Student: How can a binder hold a surface of exposed strands where acidic side chains lie among small polar and nonpolar ones? Our target is an OsmC family peroxiredoxin from the Bacteroidota/Chlorobiota group, and the binder is a 91-residue miniprotein.

Target: MGRVAVTLKKQEADFHFRAFNKDGLFIDIDDATAYDDGKGNGVGPMQLLVMAIGGCSGVDVVSILKKGRQNIDEFNIEVSGWKPDGVSPSIFNQIDVTFHFKGDLEEARVRRAIDLSIGKYCSVARTLEKSAQIAYSFTINGDAFEGTELAAQ

Starting binder: SSEERKRKLRRIAYNLAKALKEYAEESIEKGIEEFEKLARKELKKLGVDDEIIEKQLEEAKEAILNHKGPITMGVAIRISSKFIRKVEKDN

Predicted complex (target, then binder):
Amino acid sequence: MGRVAVTLKKQEADFHFRAFNKDGLFIDIDDATAYDDGKGNGVGPMQLLVMAIGGCSGVDVVSILKKGRQNIDEFNIEVSGWKPDGVSPSIFNQIDVTFHFKGDLEEARVRRAIDLSIGKYCSVARTLEKSAQIAYSFTINGDAFEGTELAAQ
Amino acid sequence: SSEERKRKLRRIAYNLAKALKEYAEESIEKGIEEFEKLARKELKKLGVDDEIIEKQLEEAKEAILNHKGPITMGVAIRISSKFIRKVEKDN
């Protein structure tokens, strides 16, 4: 059975929630705009969506490259989502994922790993692509590569 | 070698993207300025004719100005990579 369930417990601050999985691991959620200094006690709800696609695809990419005996020295992911102006509620219509690698890595293997994730196995990407166009780019040791353009079939 | 040139061009594309993204946080005009400055510097070193550089910079500037939303690293990479591809096609 494929149920994913979490529990959110409101904390003392007005908009601060702590969200738990079944094992008691947690993340703090808050509304930074409610604070005079622009800081809250947690990440924003829309930030969680971009964190989710970064984390989901990142796990896939690490798993695939490890199976291919590729060794990653450093791996960082930047994700941003864009919400168009003048719409309420505003939702993401574009999401950009940039994967940054250092290591002895082949472009073709890295590209295939990302394609298999972003284009197929990443459940968060499959979920979010219903509302947003998802694109990726990557770097290897400071060399930039555009994401694969899927054939228009 | 042809492979060494391709590697240099991908490095230039990355550095252009970084400059664009970083300075566009200040203003889009500053992002364009720094993109153009770095492009001229690096492509002249590779022997690209100034006329080709300036033609393609005008197209890149238009792409940057017409982009809706923030200049993310991914957007910047796509813009810089397309710019480099077009420069090399004309070279």
């Amino acid at each position: 059975m494929g149920r994913v369930a979490v529990t959110l417990k409101k904390q003392e601050a007005d908009f601060h929630f702590r969200a738990f999985n079944k094992d008691g691991l947690f993340i703090d959620i808050d509304d930074a705009t409610a604070y005079d200094d622009g800081k809250g006690n947690g990440v924003g709800p829309m930030q969680l969506l971009v964190m989710a696609i970064g984390g989901c695809s990142g796990v896939d990419v690490v798993s695939i490259l490890k199976k291919g005996r590729q060794n990653i020295d450093e791996f960082n992911i930047e994700v941003s989502g864009w919400k168009p102006d003048g719409v309420s509620p505003s939702i993401f219509n574009q999401i950009d994922v940039t994967f940054h690698f250092k290591g002895d890595l082949e472009e073709a293997r890295v590209r295939r790993a990302i394609d298999l994730s972003i284009g197929k196995y990443c459940s968060v990407a499959r979920t979010l692509e219903k509302s947003a166009q998802i694109a990726y780019s990557f770097t290897i040791n400071g060399d930039a590569f555009e994401g694969t353009e899927l054939a228009a079939q | 070698s042809s492979e060494e040139r391709k590697r240099k061009l991908r490095r230039i594309a990355y550095n252009l993207a970084k400059a664009l993204k970083e300075y566009a946080e200040e203003s889009i005009e500053k992002g364009i300025e720094e993109f153009e400055k770095l492009a001229r510097k690096e492509l002249k070193k590779l022997g690209v004719d100034d006329e080709i550089i300036e033609k393609q910079l005008e197209e890149a500037k238009e792409a940057i100005l017409n982009h809706k939303g923030p200049i993310t690293m991914g957007v910047a990479i796509r813009i810089s990579s397309k710019f480099i591809r077009k420069v090399e096609k004309d070279n």

Tutor: It must accommodate those charges while finding surface to bury. The starting design approaches with helix 1, helix 4 and the loop before helix 4. Every structure here is computed, and every outcome reflects a prediction model's score for the interface, not a measurement.

Student: What happens with Tyr14 to Trp and Lys21 to Ile, both in binder helix 1?

Tutor: The candidate ranks worse than the starting design, our initial reference. Tyr14 rested against target Thr139 and Gly142, while Lys21 only grazed target Glu78. The variant cannot be placed reliably, so its contacts offer no explanation.

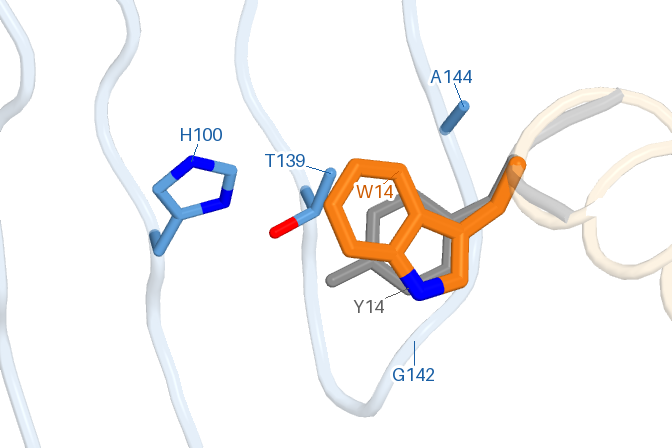
Tyr14 to Trp near target His100, Thr139, Gly142 and Ala144, with the old side chain gray, the new one orange and the target's residues blue. In every panel, a dashed line is a polar contact in that particular model; some don't hold up in repeat predictions, and the text doesn't count them.

Student: And Arg7 to Lys with Arg11 to Leu, in the same helix?

Tutor: The pair is predicted to weaken binding. Arg7 scarcely reached target Asp143, but Arg11 formed a salt bridge with it and hydrogen bonded to the backbone of target Asn141 and Gly142. Leucine's side chain can do neither, a plausible cost, although no dependable pose emerges.

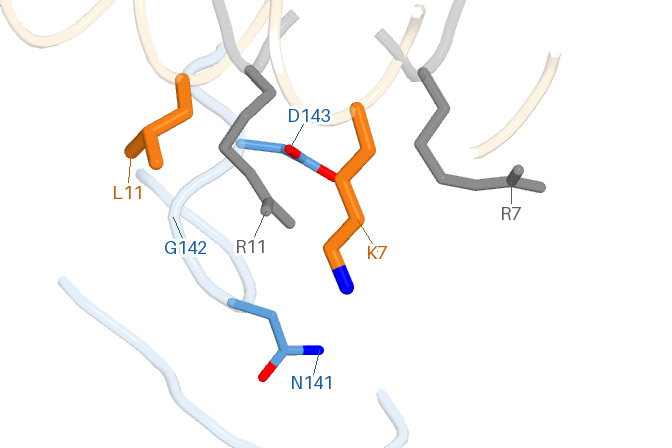
Arg11 to Leu and Arg7 to Lys beside target Asn141, Gly142 and Asp143.

Student: What about Arg11 to Ala, together with Ile77 to Asp in helix 4?

Tutor: This is computed to be unfavorable, and the binder's position becomes uncertain. Alanine gives up the arginine's polar bonds, while aspartate brings a charge where Ile77 lay against target Ser137 and Ala144. Either could be responsible.

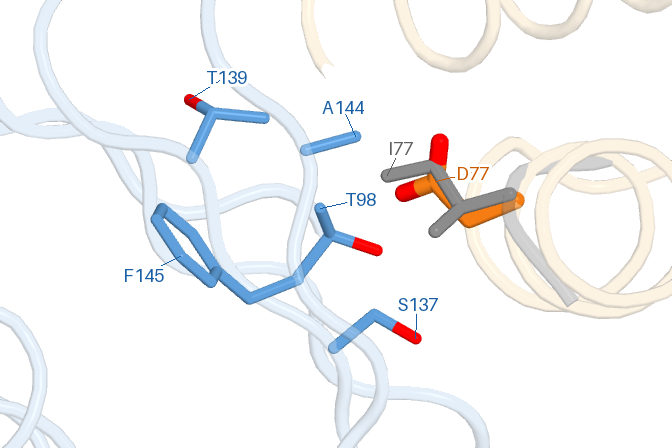
Ile77 to Asp, overlaid on the earlier design's pose, near target Thr98, Ser137 and Ala144.

Student: How does Gly74 to Val, in helix 4, fare?

Tutor: It ranks far better and becomes the reference. Gly74 offered a backbone hydrogen bond to target Thr98; valine instead nestles against target Asp96, Ala135 and Tyr136. Binder Tyr14 also reaches target His100, and Ile77 reaches target Glu146. Filling the space over the strands apparently outweighs losing both that hydrogen bond and the salt bridge from binder Arg78 to target Asp96.

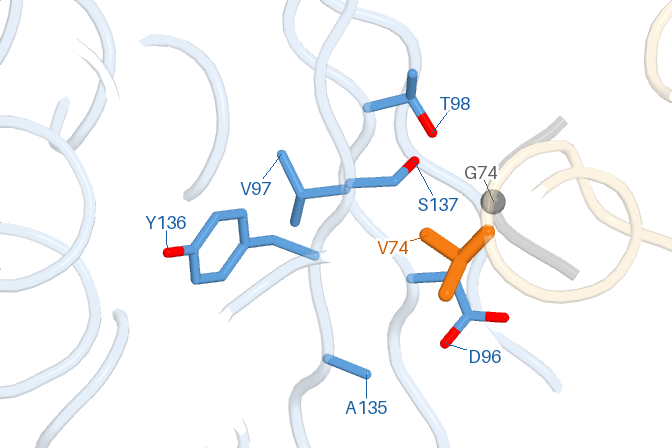
Gly74 to Val among target Asp96, Thr98, Ala135 and Tyr136.

Student: With Val74 kept, what of Thr72 to Ser in the loop and Ser81 to Phe in helix 4?

Tutor: That candidate is inferior by the score. Ser72 keeps threonine's hydrogen bond to target Asp96 but loses its contact with Ser80. Phe81 adds target Ala144 to the existing Glu146 contact. Elsewhere, binder Lys68 meets target Trp82, but Arg10 loses its backbone bond to Ala144, and Tyr14 and Ile77 lose some packing. The two mutations' effects cannot be separated.

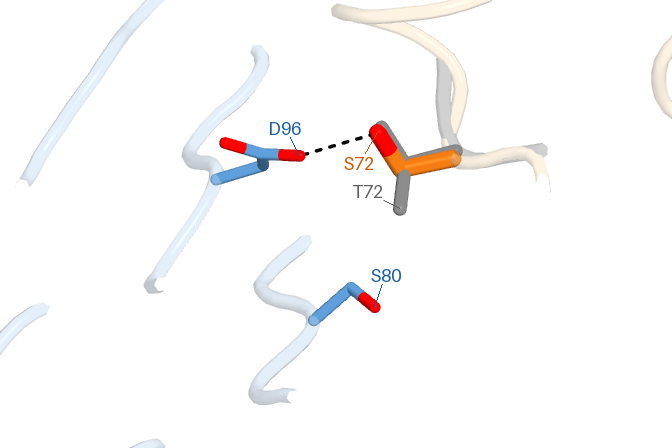
Thr72 to Ser beside target Ser80 and Asp96.

Student: Suppose we take Leu38 to Thr, in helix 2, with Ser81 to Met?

Tutor: Together they are predicted to be beneficial, and both enter the reference. Neither residue at 38 touches the target consistently. Met81 lies against target Glu146 as serine did, perhaps covering more of it, and binder Arg10 gains another hydrogen bond to the target's Ala144 backbone. Which mutation matters is unresolved.

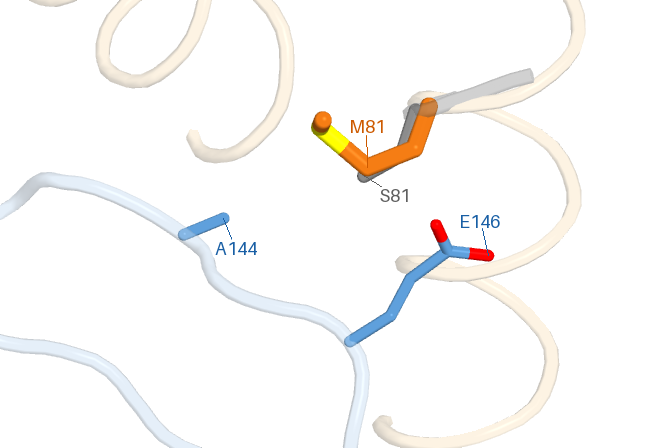
Ser81 to Met near target Ala144 and Glu146.

Student: What does Arg11 to Met do by itself?

Tutor: It is predicted to weaken binding. The salt bridge to target Asp143 and the hydrogen bond to the Asn141 backbone give way to glancing contacts, and binder Arg10 loses its added bond. Methionine is long and flexible too, so arginine's charged, hydrogen-donating tip seems to be what counts.

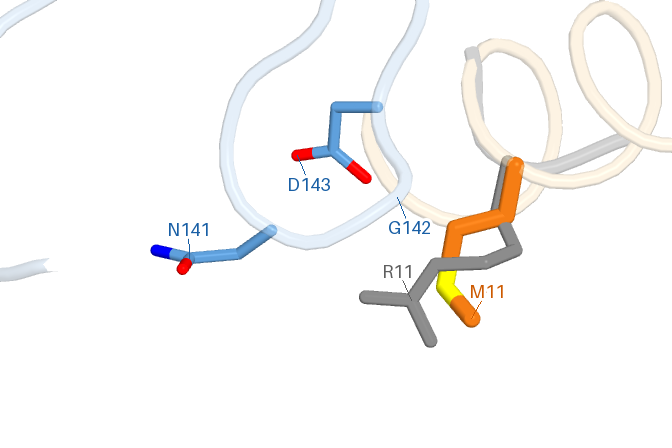
Arg11 to Met beside target Asn141, Gly142 and Asp143.

Student: And Tyr14 to Phe?

Tutor: That is predicted to be neutral, so Tyr14 stays. Either ring sits against target His100, Thr139 and Gly142, suggesting that the hydroxyl adds little.

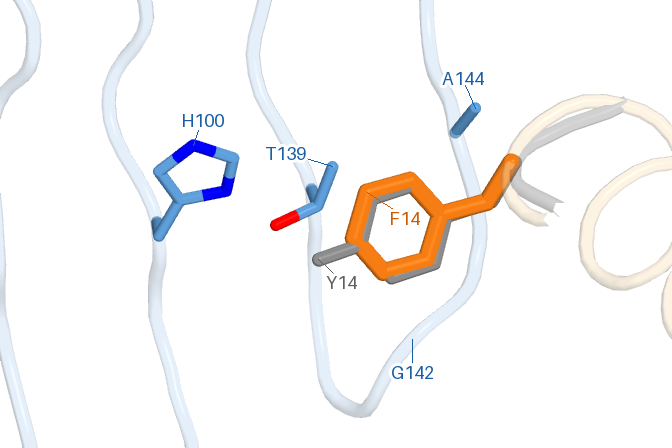
Tyr14 to Phe among target His100, Thr139, Gly142 and Ala144.

Student: How about Arg10 to Glu, also in helix 1?

Tutor: The mutation is predicted to be deleterious. Glutamate retains the packing on target Asp143 and Phe145 and the backbone-to-backbone bond with Ala144, but loses arginine's additional bond there. It also sets a negative charge near target Glu107 and Asp143. Repulsion probably contributes, even though binder Arg11 gains contact with target Gly142.

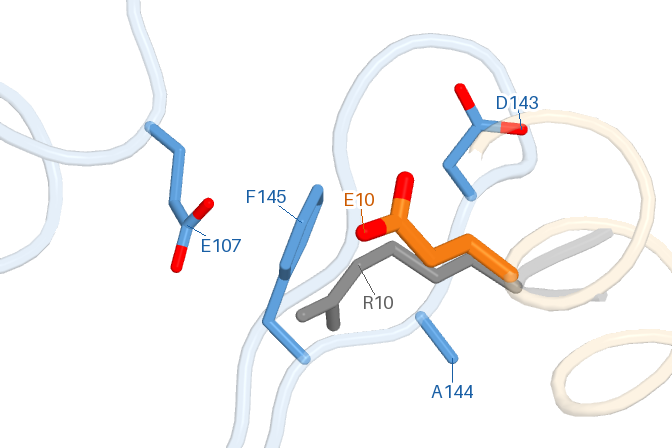
Arg10 to Glu near target Glu107, Asp143, Ala144 and Phe145.

Student: What comes of Met73 to Gln and Arg78 to Leu, in helix 4?

Tutor: They rank far worse. Met73 lay on target Thr98, whereas Arg78 only brushed target Glu146. A polar amide may suit Thr98 less well than methionine does, but without a trustworthy pose, and with two mutations, that is conjecture.

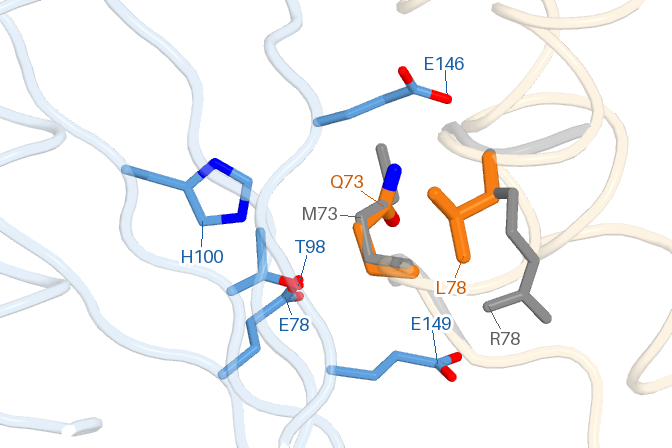
Met73 to Gln and Arg78 to Leu near target Thr98, His100 and Glu146.

Student: And Arg78 to His with Met81 to Phe?

Tutor: This pair is superior by the score and is carried forward. Where arginine made only marginal contact, His78 hydrogen bonds to target Glu146 and leans on Leu150. Phe81 extends methionine's Glu146 contact across target Ala144 and Phe145. Binder Val74 adds target Val97, and Arg11 engages Gly142, though Arg10 gives up its additional bond. Both rings plausibly help, but Phe81 also appeared in an inferior candidate, so it earns no separate credit.

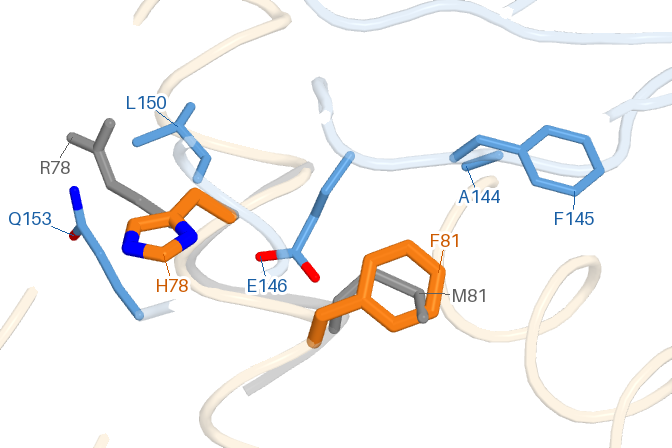
Met81 to Phe and Arg78 to His beside target Ala144, Phe145, Glu146 and Leu150.

Student: On that reference, what does Arg11 to Ser do?

Tutor: It is computed to be strongly unfavorable. Arginine engaged target Asn141, Gly142 and Asp143; serine makes no lasting contact. Binder Arg10 also loses its hold on Asp143 and Ala144, and Phe81 leaves Phe145. Serine is presumably too short, and Arg11 may steady its neighbors.

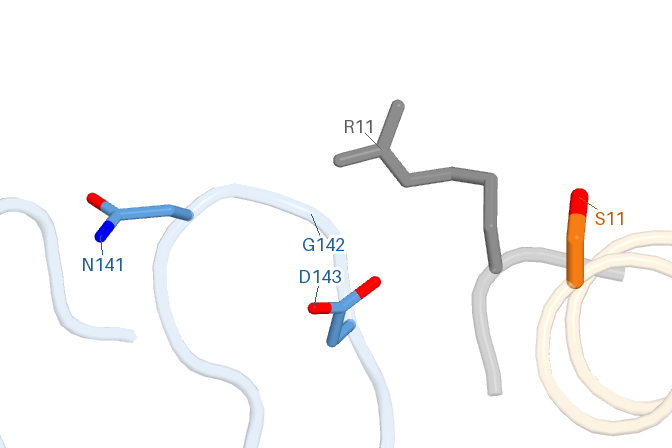
Arg11 to Ser near target Asn141, Gly142 and Asp143.

Student: What about Thr72 to Gln with Met73 to Asn?

Tutor: Binding is predicted to weaken greatly, and no reliable arrangement is found. Thr72 fitted against target Ser80 and hydrogen bonded to Asp96, which longer glutamine may not manage. Met73, which covered target Thr98, is again replaced by an amide, though again with a second mutation.

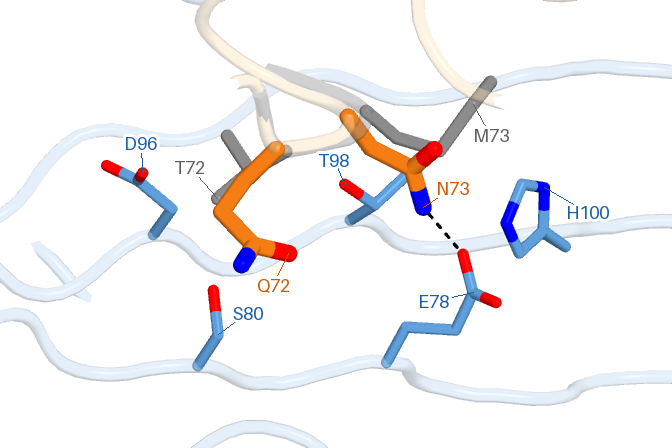
Thr72 to Gln and Met73 to Asn near target Ser80, Asp96 and Thr98.

Student: And Arg7 to Lys with Pro70 to Val, in the loop?

Tutor: The candidate ranks far worse. Lys7 turns arginine's faint contact with target Asp143 into a salt bridge, but Val70 hardly reaches target Trp82, on which proline rested. Proline packs well on aromatic rings and stiffens loops, so its loss is the likelier cause, though neither mutation is tested alone.

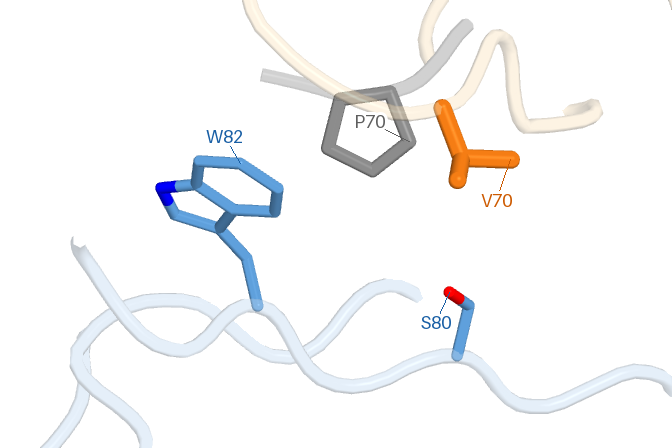
Pro70 to Val beside target Ser80 and Trp82.

Student: How do Val74 to Tyr and His78 to Lys compare?

Tutor: They are inferior by the score. Tyr74 keeps most of valine's contacts, trades target Val97 for Ser137 and makes a backbone hydrogen bond to Thr98. Lys78 merely skims target Glu146, losing histidine's hydrogen bond and Leu150 contact. Binder Met73 gains target His100, but Thr72 and Ile77 lose some packing. Tyrosine's bulk, histidine's loss or both could be the cause.

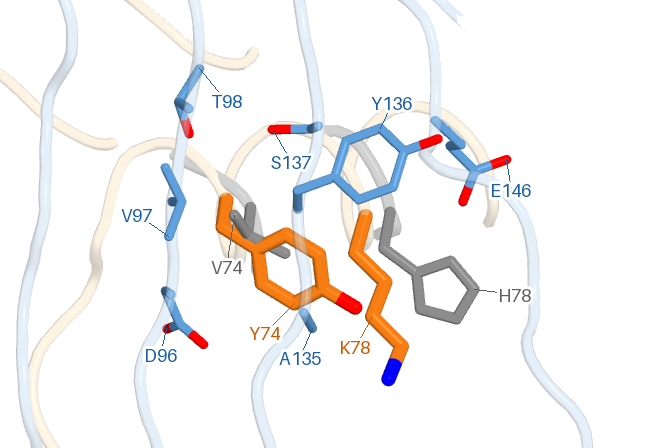
Val74 to Tyr and His78 to Lys near target Asp96, Val97, Ser137 and Glu146.

Student: Which design is best overall?

Tutor: The one with Thr38, Val74, His78 and Phe81. It ranks far better than the start, and its predicted interface is confident.

Final binder: SSEERKRKLRRIAYNLAKALKEYAEESIEKGIEEFEKTARKELKKLGVDDEIIEKQLEEAKEAILNHKGPITMVVAIHISFKFIRKVEKDN

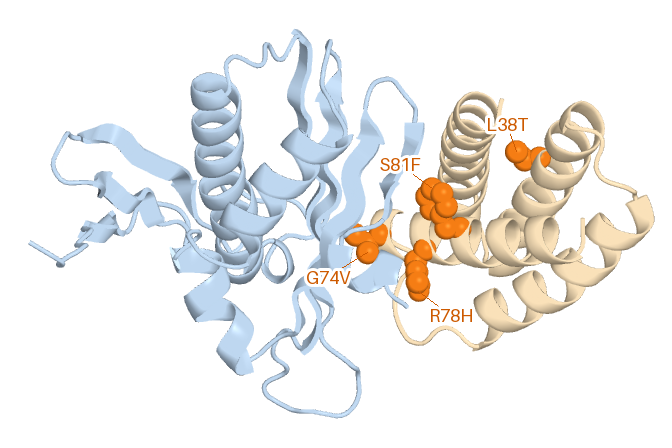
The final complex, with the target pale blue, the binder pale orange and side chains that differ from the start as orange spheres.

Student: So what does this target want from a binder?

Tutor: The predictions favor a compact nonpolar side chain, valine, at binder position 74 to fill space over the strands. Helix 1 benefits from arginines at 10 and 11 along the target's Asn141 to Phe145 stretch, with tyrosine or phenylalanine serving equally at 14. His78 and Phe81 are favored as a pair around target Glu146, which also forms a salt bridge with binder Arg85. On less direct evidence, keep Pro70 on target Trp82, Thr72 at Asp96, and nonpolar Met73 and Ile77 against the strands. The predictions argue against a negative charge at 10, a short or uncharged side chain at 11, and leaving 74 as glycine.